The binder covers a mixed surface on a pyridoxamine 5'-phosphate oxidase N-terminal domain-containing protein from the Terrabacteria group: a largely hydrophobic helical stretch, neighbouring strands, and loops bearing aromatic, proline and basic residues. All structures and binding effects described here are model predictions, not experimental findings.

Target sequence: MSEPGSFGLLEGHRYMRLTTFRRSGEAVPTTVWFALVEGRAYVFTSANSGKAKRIRNNPHVTLKPSNFRGRPRARSSVEAEARLMDKNEEEMPNRAIDQKYGWQYRLFNYVLGLPKNPPEHVFLELRPTGDPG

The starting design, a 93-residue minibinder and the initial lead: MSLKDLEEAKKILEKLIEEAEKAETVEEFQEAVYKYADLIVDSEGKMKRNVAEGLIVVLRIIEFKKGDPYEDLKKLLLGFLKRMKELVEEKMQ

Modelled complex:
């Protein structure tokens, strides 16, 4: 059940626009796949992506439901704090993404695994900034 | 799932493959995929929507692999587009 300062805005949506920030303060939006679990959101990305680098520098992000191209599906956004998850934490978010995206995620993983040295990815855990409980 | 939906999905993939074969950069390839996914993502036809969802997977693959040599990535992605077309054709039988 969602509450004010929660990820309720994201419920029922397949994609979201995740906005991260450069050291300059410049906003950099990207479209991502996400899964909601127990009031938090989980996203996977390339370990060497710009968004992963930006989050290491500034964990504050904003989230907005979107279509697959990043076009907004809501007028408002949610403020959140992001962290890069350790490898030993990835089983649960991997299952959550698999449950939501199903064959799309399996096809993605199959293709990404074809090279002998597939690209590394990392999961992000996102918590609502205004989450008083 | 209607035969009309299947025929239209096949036609979209044929047009996309033709454009993608001509693409000289990953950006040109990506834009072709975006264009055709956008045309059918909100279609009432289930097969067209399923094709759009597969094209969205291609876009995520490009996002992770755009640093790879383009010729290798292009061959991989064209192979998957052609496989998608084959799967649509199998359902038309």
């Amino acid at each position: 059940m969602s509450e004010p300062g929660s990820f309720g805005l994201l419920e029922g949506h397949r994609y979201m626009r995740l906005t991260t920030f450069r050291r300059s303060g410049e906003a950099v939006p990207t479209t991502v796949w996400f899964a909601l679990v127990e009031g938090r959101a989980y996203v996977f990305t390339s370990a060497n992506s710009g968004k992963a680098k930006r989050i290491r520098n500034n964990p504050h992000v904003t989230l907005k439901p979107s279509n697959f191209r990043g076009r907004p599906r809501a007028r408002s956004s949610v403020e959140a704090e992001a962290r890069l998850m350790d490898k030993n934490e990835e089983e649960m978010p991997n299952r959550a993404i698999d449950q939501k995206y199903g064959w799309q995620y399996r096809l993605f993983n199959y293709v990404l695994g074809l090279p002998k040295n597939p690209p590394e990815h990392v999961f992000l855990e996102l918590r609502p900034t205004g989450d008083p409980g | 799932m209607s035969l009309k939906d299947l025929e239209e999905a096949k036609k979209i993939l044929e047009k996309l493959i033709e454009e993608a074969e001509k693409a000289e950069t990953v950006e040109e390839f990506q834009e072709a995929v975006y264009k055709y996914a956008d045309l059918i993502v909100d279609s009432e036809g289930k097969m067209k929507r399923n094709v759009a969802e597969g094209l969205i997977v291609v876009l995520r693959i490009i996002e992770f692999k755009k640093g790879d040599p383009y010729e290798d990535l292009k061959k991989l992605l064209l192979g998957f587009l052609k496989r998608m077309k084959e799967l649509v054709e199998e359902k038309m039988q």

Binder helix 3 lies across target W103 to L112 and the strands nearby. Helix 2 meets the loop carrying target F68 and R69, while helix 4 touches target L107 and V111. Each step makes replacements in the current lead and is judged against it.

## Step 1: K65R

What does K65R do in binder helix 3? It is predicted to improve binding and becomes the current lead. Lysine only rests against target L112. Arginine hydrogen-bonds to the backbone of target L112 and P115 and packs against L112, P115 and P119, while binder L76 gains target L114 and P115. The guanidinium group, rich in hydrogen-bond donors, probably suits the exposed carbonyls here.

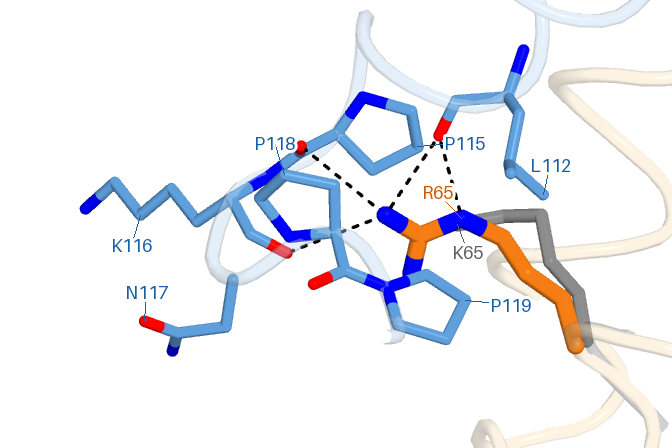
K65R beside target L112, P115 and P119, with the old side chain gray, the new one orange and target residues blue. The close-ups each come from a single predicted structure, whose polar contacts are dashed; the text goes by what most predictions agree on, which may be fewer bonds.

## Step 2: A37V

How does A37V fare in helix 2? Predicted binding is about the same, so the lead stands. Both side chains touch target F68, but binder V41 loses its contact with that ring. The extra bulk may simply trade one contact for another.

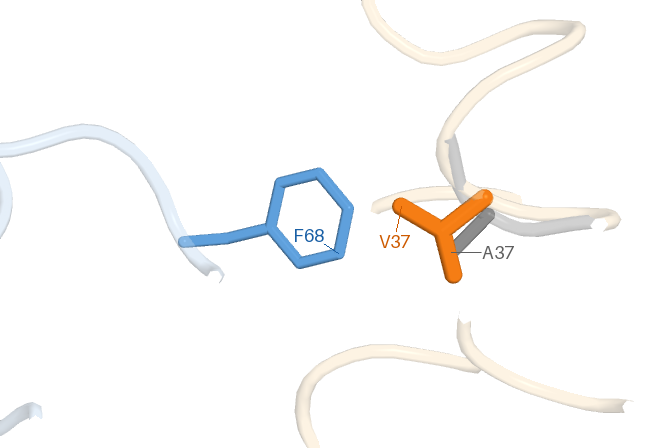
A37V next to target F68.

## Step 3: F64E and R65L

What follows from F64E with R65L, both in helix 3? The pair comes out behind in the prediction. Glutamate hydrogen-bonds to target T45 and S46 and pairs with target K51, which binder E63 gives up, but loses the ring's contacts with target F44, P119 and H121. Leucine stays against target L112 and P119 without arginine's backbone hydrogen bonds. Either replacement could be responsible.

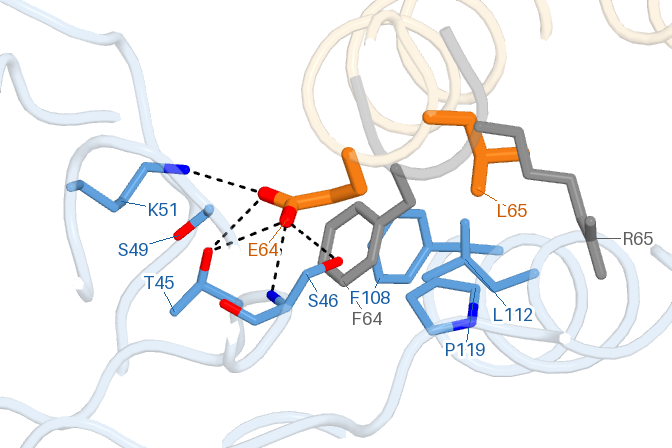
F64E and R65L among target T45, S46, K51, L112 and P119.

## Step 4: I61F and F80W

What about I61F in helix 3 with F80W in helix 4? Predicted binding is weaker. Binder position 61 keeps target V111 but exchanges F108 for L112, and tryptophan retains phenylalanine's partners, target L107 and V111. Binder L76 loses target V111 and L114, suggesting that the larger side chains together crowd this patch.

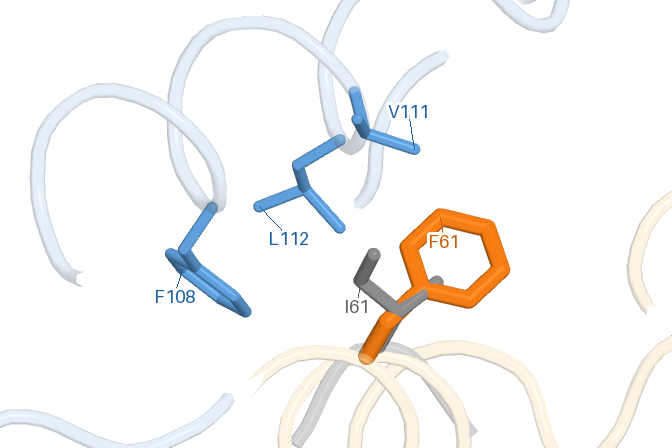
I61F facing target F108, V111 and L112.

## Step 5: D38E and R65V

How does the design respond to D38E in helix 2 plus R65V? The result is a large predicted loss. Glutamate adds salt bridges with target R69 and R71, whereas valine touches only target P119 and forms none of arginine's hydrogen bonds. That retreat from the loop is the likelier cause, though this step cannot separate the two.

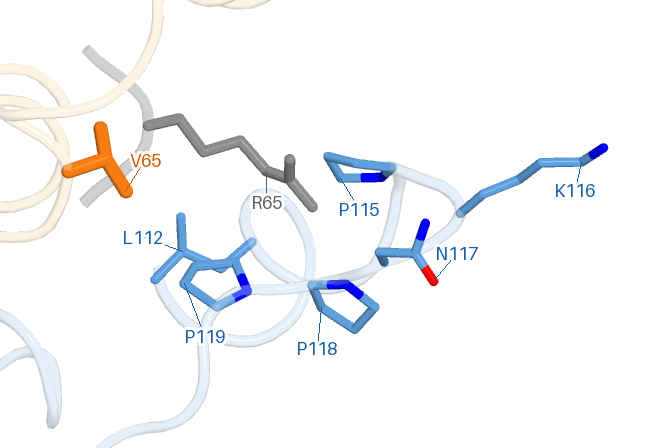
R65V near target L112, P115 and P119.

## Step 6: R65F

What happens with R65F alone? The design is predicted to bind far worse. The ring still meets target L112, P115 and P119, but cannot donate hydrogen bonds to their backbone. Binder F64 also loses target P119, and binder L76 loses target L114 and P115. Bulk alone apparently cannot stand in for arginine's polar tip.

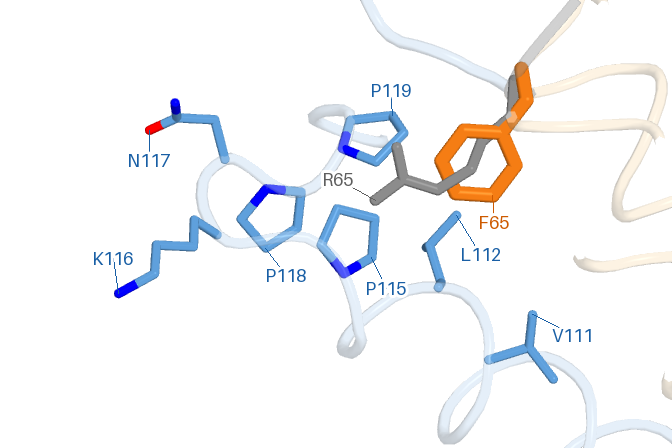
R65F alongside target L112, P115 and P119.

## Step 7: D38Y

Does D38Y in helix 2 make a difference? Hardly any, in the prediction, and it is not kept. Tyrosine lies against target F68 as aspartate does and finds no new partner, so the ring seems to add little.

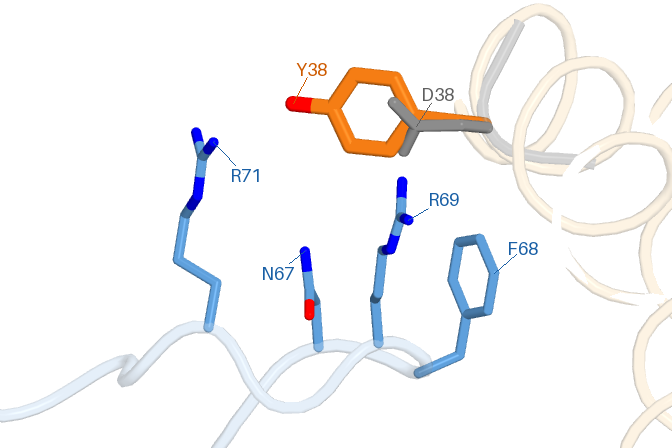
D38Y beside target F68 and R69.

## Step 8: E53K and F80L

What comes of E53K in helix 3 with F80L in helix 4? The pair comes out ahead in the prediction, and both enter the current lead. Lysine keeps glutamate's packing against target W103 and Q104 and the backbone hydrogen bond to Q104, although it brings a like charge near target R14. Leucine covers target L107 and V111 as phenylalanine does. These contacts do not explain the gain, and neither replacement can be credited alone.

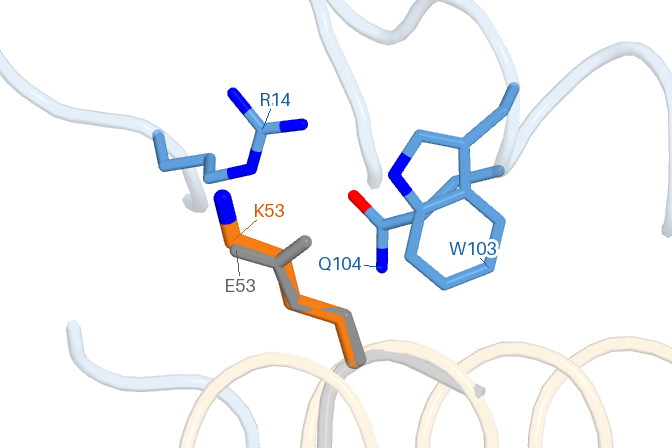
E53K near target R14, W103 and Q104.

## Step 9: D38S and F64Y

Where do D38S and F64Y take the design? Predicted binding is much weaker, and the model cannot place the binder reliably. In the current lead, binder D38 pairs with target R69, and binder F64 nestles among target F44, T45, S46, F108, L112, P119 and H121. Tyrosine's hydroxyl may not fit that pocket, but this is conjecture with an uncertain structure and a second replacement present.

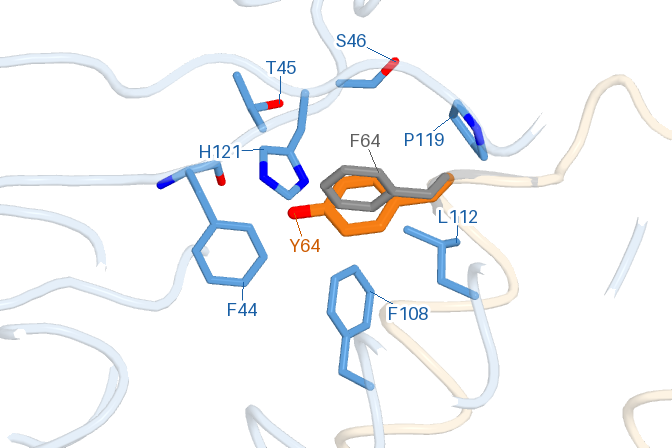
F64Y, with the variant overlaid on the earlier design's pose, among target F44, F108, L112 and H121.

## Step 10: E31P and L76V

How do E31P in helix 2 and L76V in helix 4 perform? They are predicted to impair binding. Proline removes the salt bridge to target R69 and may disturb its own helix. Valine only grazes target V111, where leucine reaches V111, L114 and P115, and binder R65 loses its hydrogen bond to target L112. Both sites could contribute.

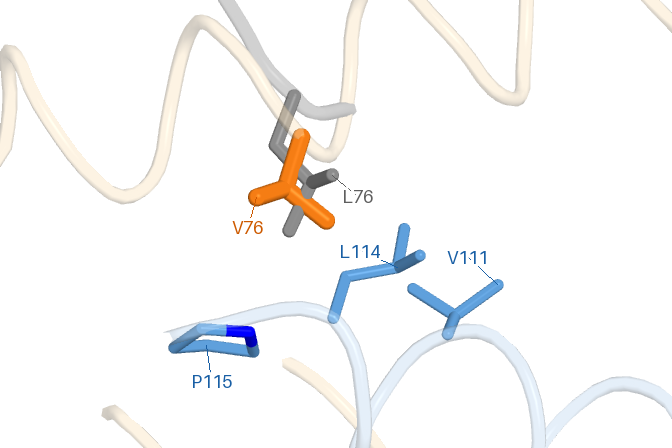
L76V opposite target V111, L114 and P115.

## Step 11: I61L

What is the effect of I61L in helix 3? Predicted binding is essentially unchanged, and isoleucine stays. Leucine preserves contact with target F108 and V111 and adds L112. An aliphatic side chain of this size seems sufficient, however it branches.

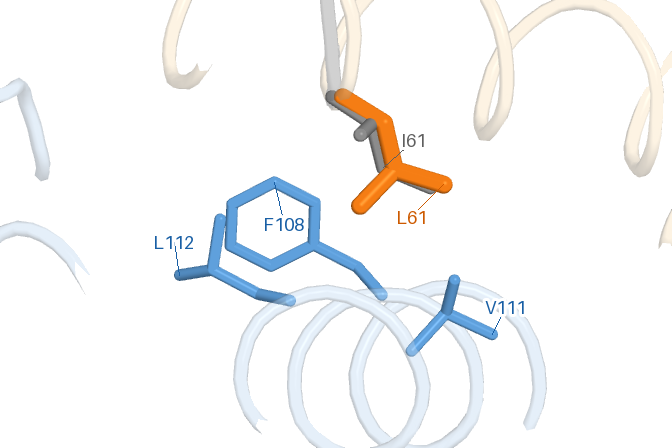
I61L against target F108, V111 and L112.

## Step 12: K53H

Does K53H shift the balance? It comes out level in the prediction and is set aside. Histidine keeps the contacts with target W103 and Q104 and removes the like charge near target R14, while binder D38 gains a salt bridge to target R71. A full positive charge at binder position 53 appears unnecessary.

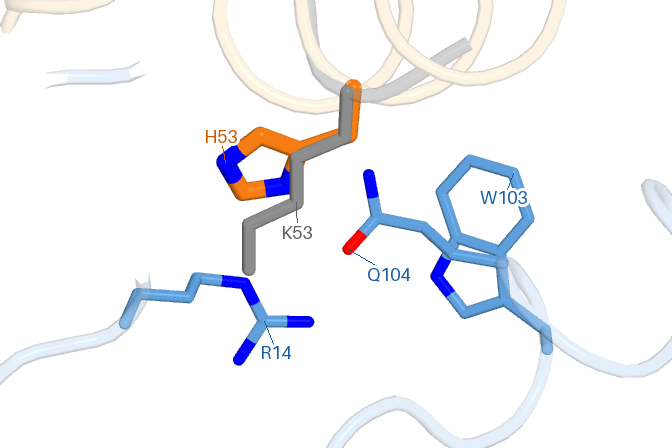
K53H beside target R14, W103 and Q104.

## Step 13: F64I

What does F64I bring? A predicted loss. Isoleucine still touches target T45, S46, F108, L112 and P119 but falls short of F44 and H121. Binder R60 stops packing against target F44, and binder R65 loses its hydrogen bond to target P115. Being hydrophobic is apparently not enough without the ring's reach and flat shape.

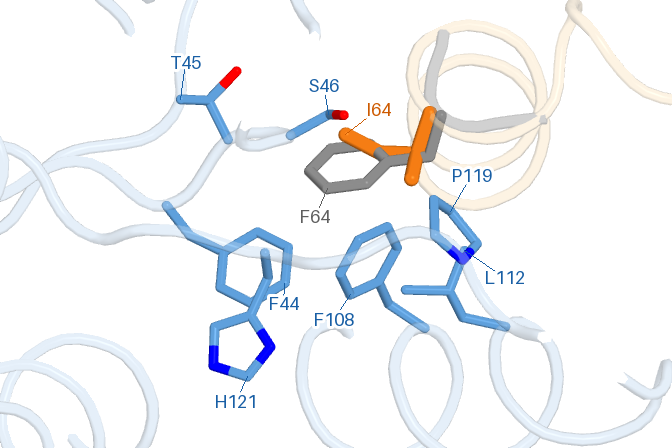
F64I among target F44, F108, L112 and H121.

## Step 14: F64S

And F64S at the same site? This variant is predicted to bind worse. Serine hydrogen-bonds to target H121 but packs only against F108. Binder R65 gains a hydrogen bond to the backbone of target N117, while binder R60 loses its hold on target F44. The new polar bonds probably cannot repay the emptied pocket.

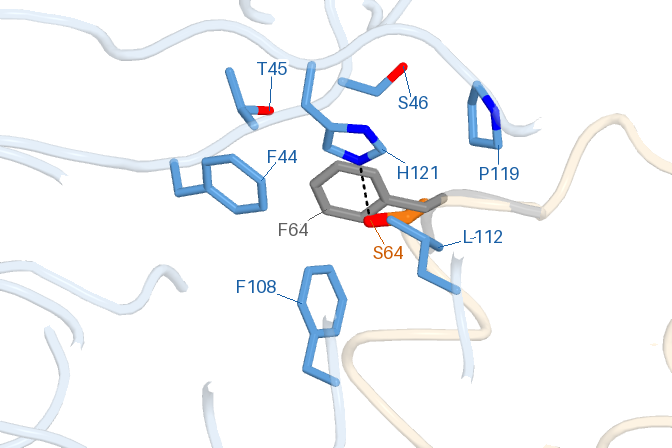
F64S near target F44, F108 and H121.

## Step 15: K53Q and R65A

How does K53Q combine with R65A? The pair falls far behind in the prediction. Glutamine stays against target W103 and adds a hydrogen bond to Q104, but alanine has no lasting contact with the target. Since R65F alone is also costly, losing arginine is the more plausible cause, though it is not isolated here.

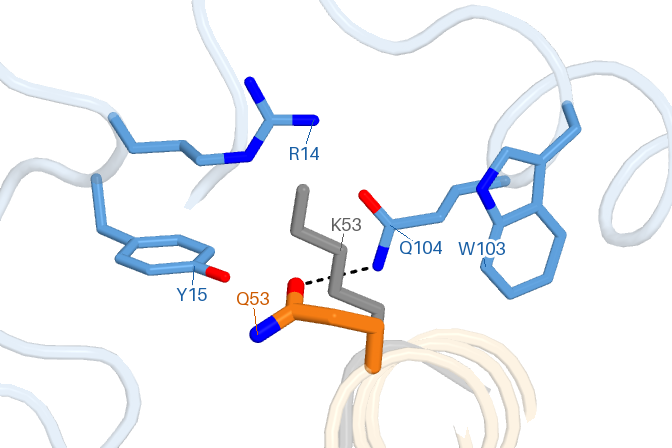
K53Q next to target R14, W103 and Q104.

## Step 16: I56V and F64V

What results from I56V with F64V, both in helix 3? They are predicted to impair binding severely. Valine at binder position 56 keeps target Y15, W33 and F68. At position 64 it retains target F108, L112 and P119 but abandons F44, T45, S46 and H121. An underfilled pocket fits the earlier steps, although I56V may add to the loss.

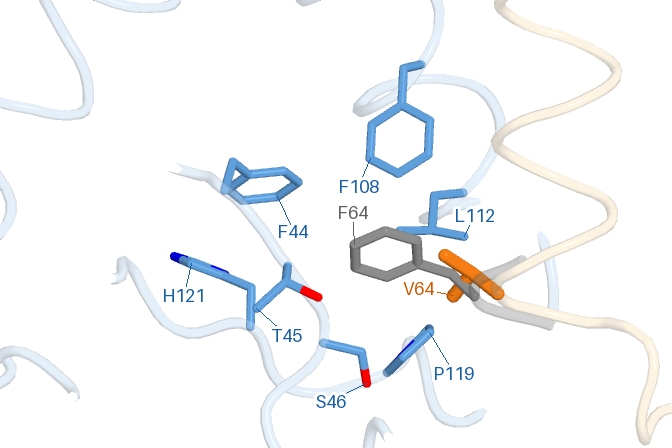
F64V among target F44, T45, S46, F108 and H121.

## Step 17: Y34W and R60W

What do Y34W in helix 2 and R60W in helix 3 do together? Predicted binding is weaker. Binder position 34 keeps target F68 and R69. At position 60, tryptophan lies against target V32, W33 and F108, but gives up arginine's packing and backbone hydrogen bond with target F44. That may outweigh removing a like charge near target K51, though neither replacement is tested alone.

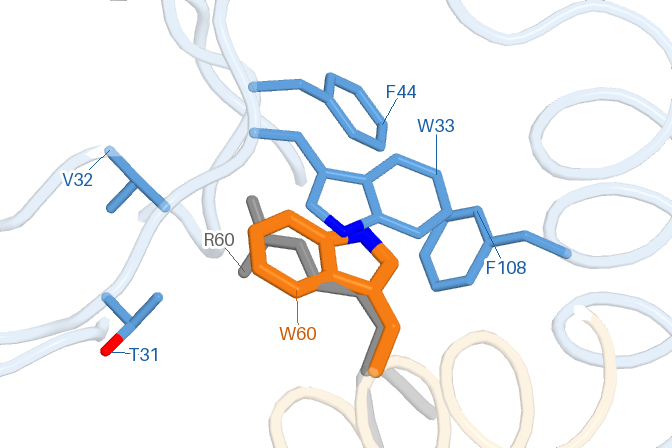
R60W beside target V32, W33, F44 and F108.

## Step 18: Y34H

How does Y34H compare? The prediction shows no clear change, so tyrosine remains. Histidine leaves target F68 but stays against R69 and hydrogen-bonds to it, perhaps an even exchange.

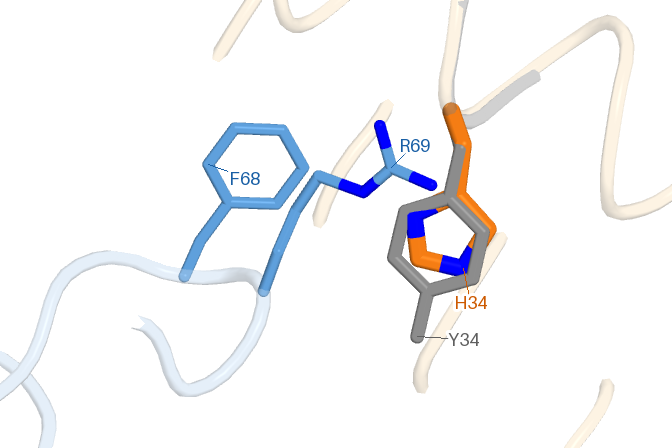
Y34H facing target F68 and R69.

## Step 19: D38E

What does D38E do by itself? Predicted binding holds steady, and the lead is unchanged. The longer acid keeps target F68 and the R69 salt bridge and adds another with R71, which may be worth little if exposed to water. This points further to R65V as the source of the predicted loss in step 5.

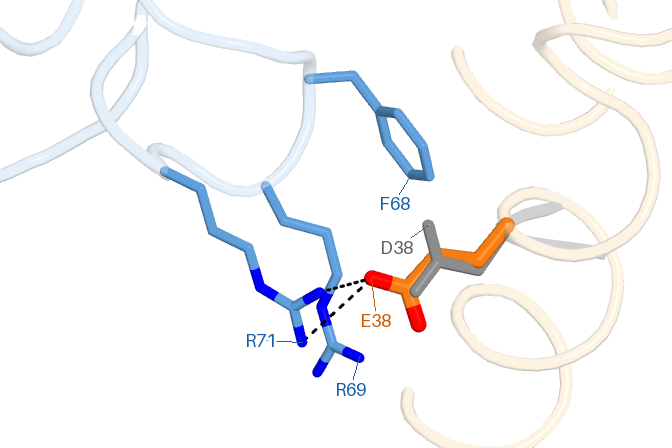
D38E near target F68, R69 and R71.

## What this target wants

The best design is the lead from step 8, carrying K65R, E53K and F80L. It is predicted to bind far better than the start, with a confidently modelled interface.

Its sequence: MSLKDLEEAKKILEKLIEEAEKAETVEEFQEAVYKYADLIVDSEGKMKRNVAKGLIVVLRIIEFRKGDPYEDLKKLLLGLLKRMKELVEEKMQ

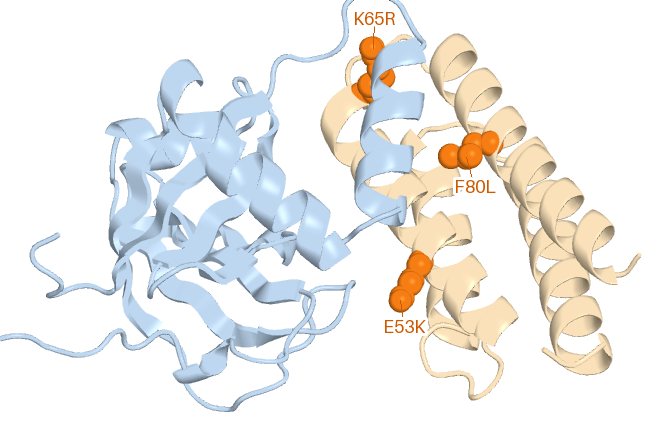
The whole final complex, with the target pale blue, the binder pale orange and side chains that differ from the start as orange spheres.

The predictions favor two anchors in binder helix 3: phenylalanine at 64, filling the pocket between target F44, F108, L112 and H121, and arginine at 65, bonding to the backbone of target L112 and P115. They argue against smaller or polar residues at 64 and nonpolar ones at 65.

With evidence only from paired replacements, they also favor keeping binder R60 against target F44, E31 opposite target R69, and leucine at 76 and 80 along the target helix. Binder position 61 accepts isoleucine or leucine, but enlarging 61 and 80 together is best avoided.

Elsewhere the predictions are permissive: lysine or histidine at binder position 53, and modest variety at 34, 37 and 38 around target F68 and R69, where extra bulk or another salt bridge brings no predicted gain.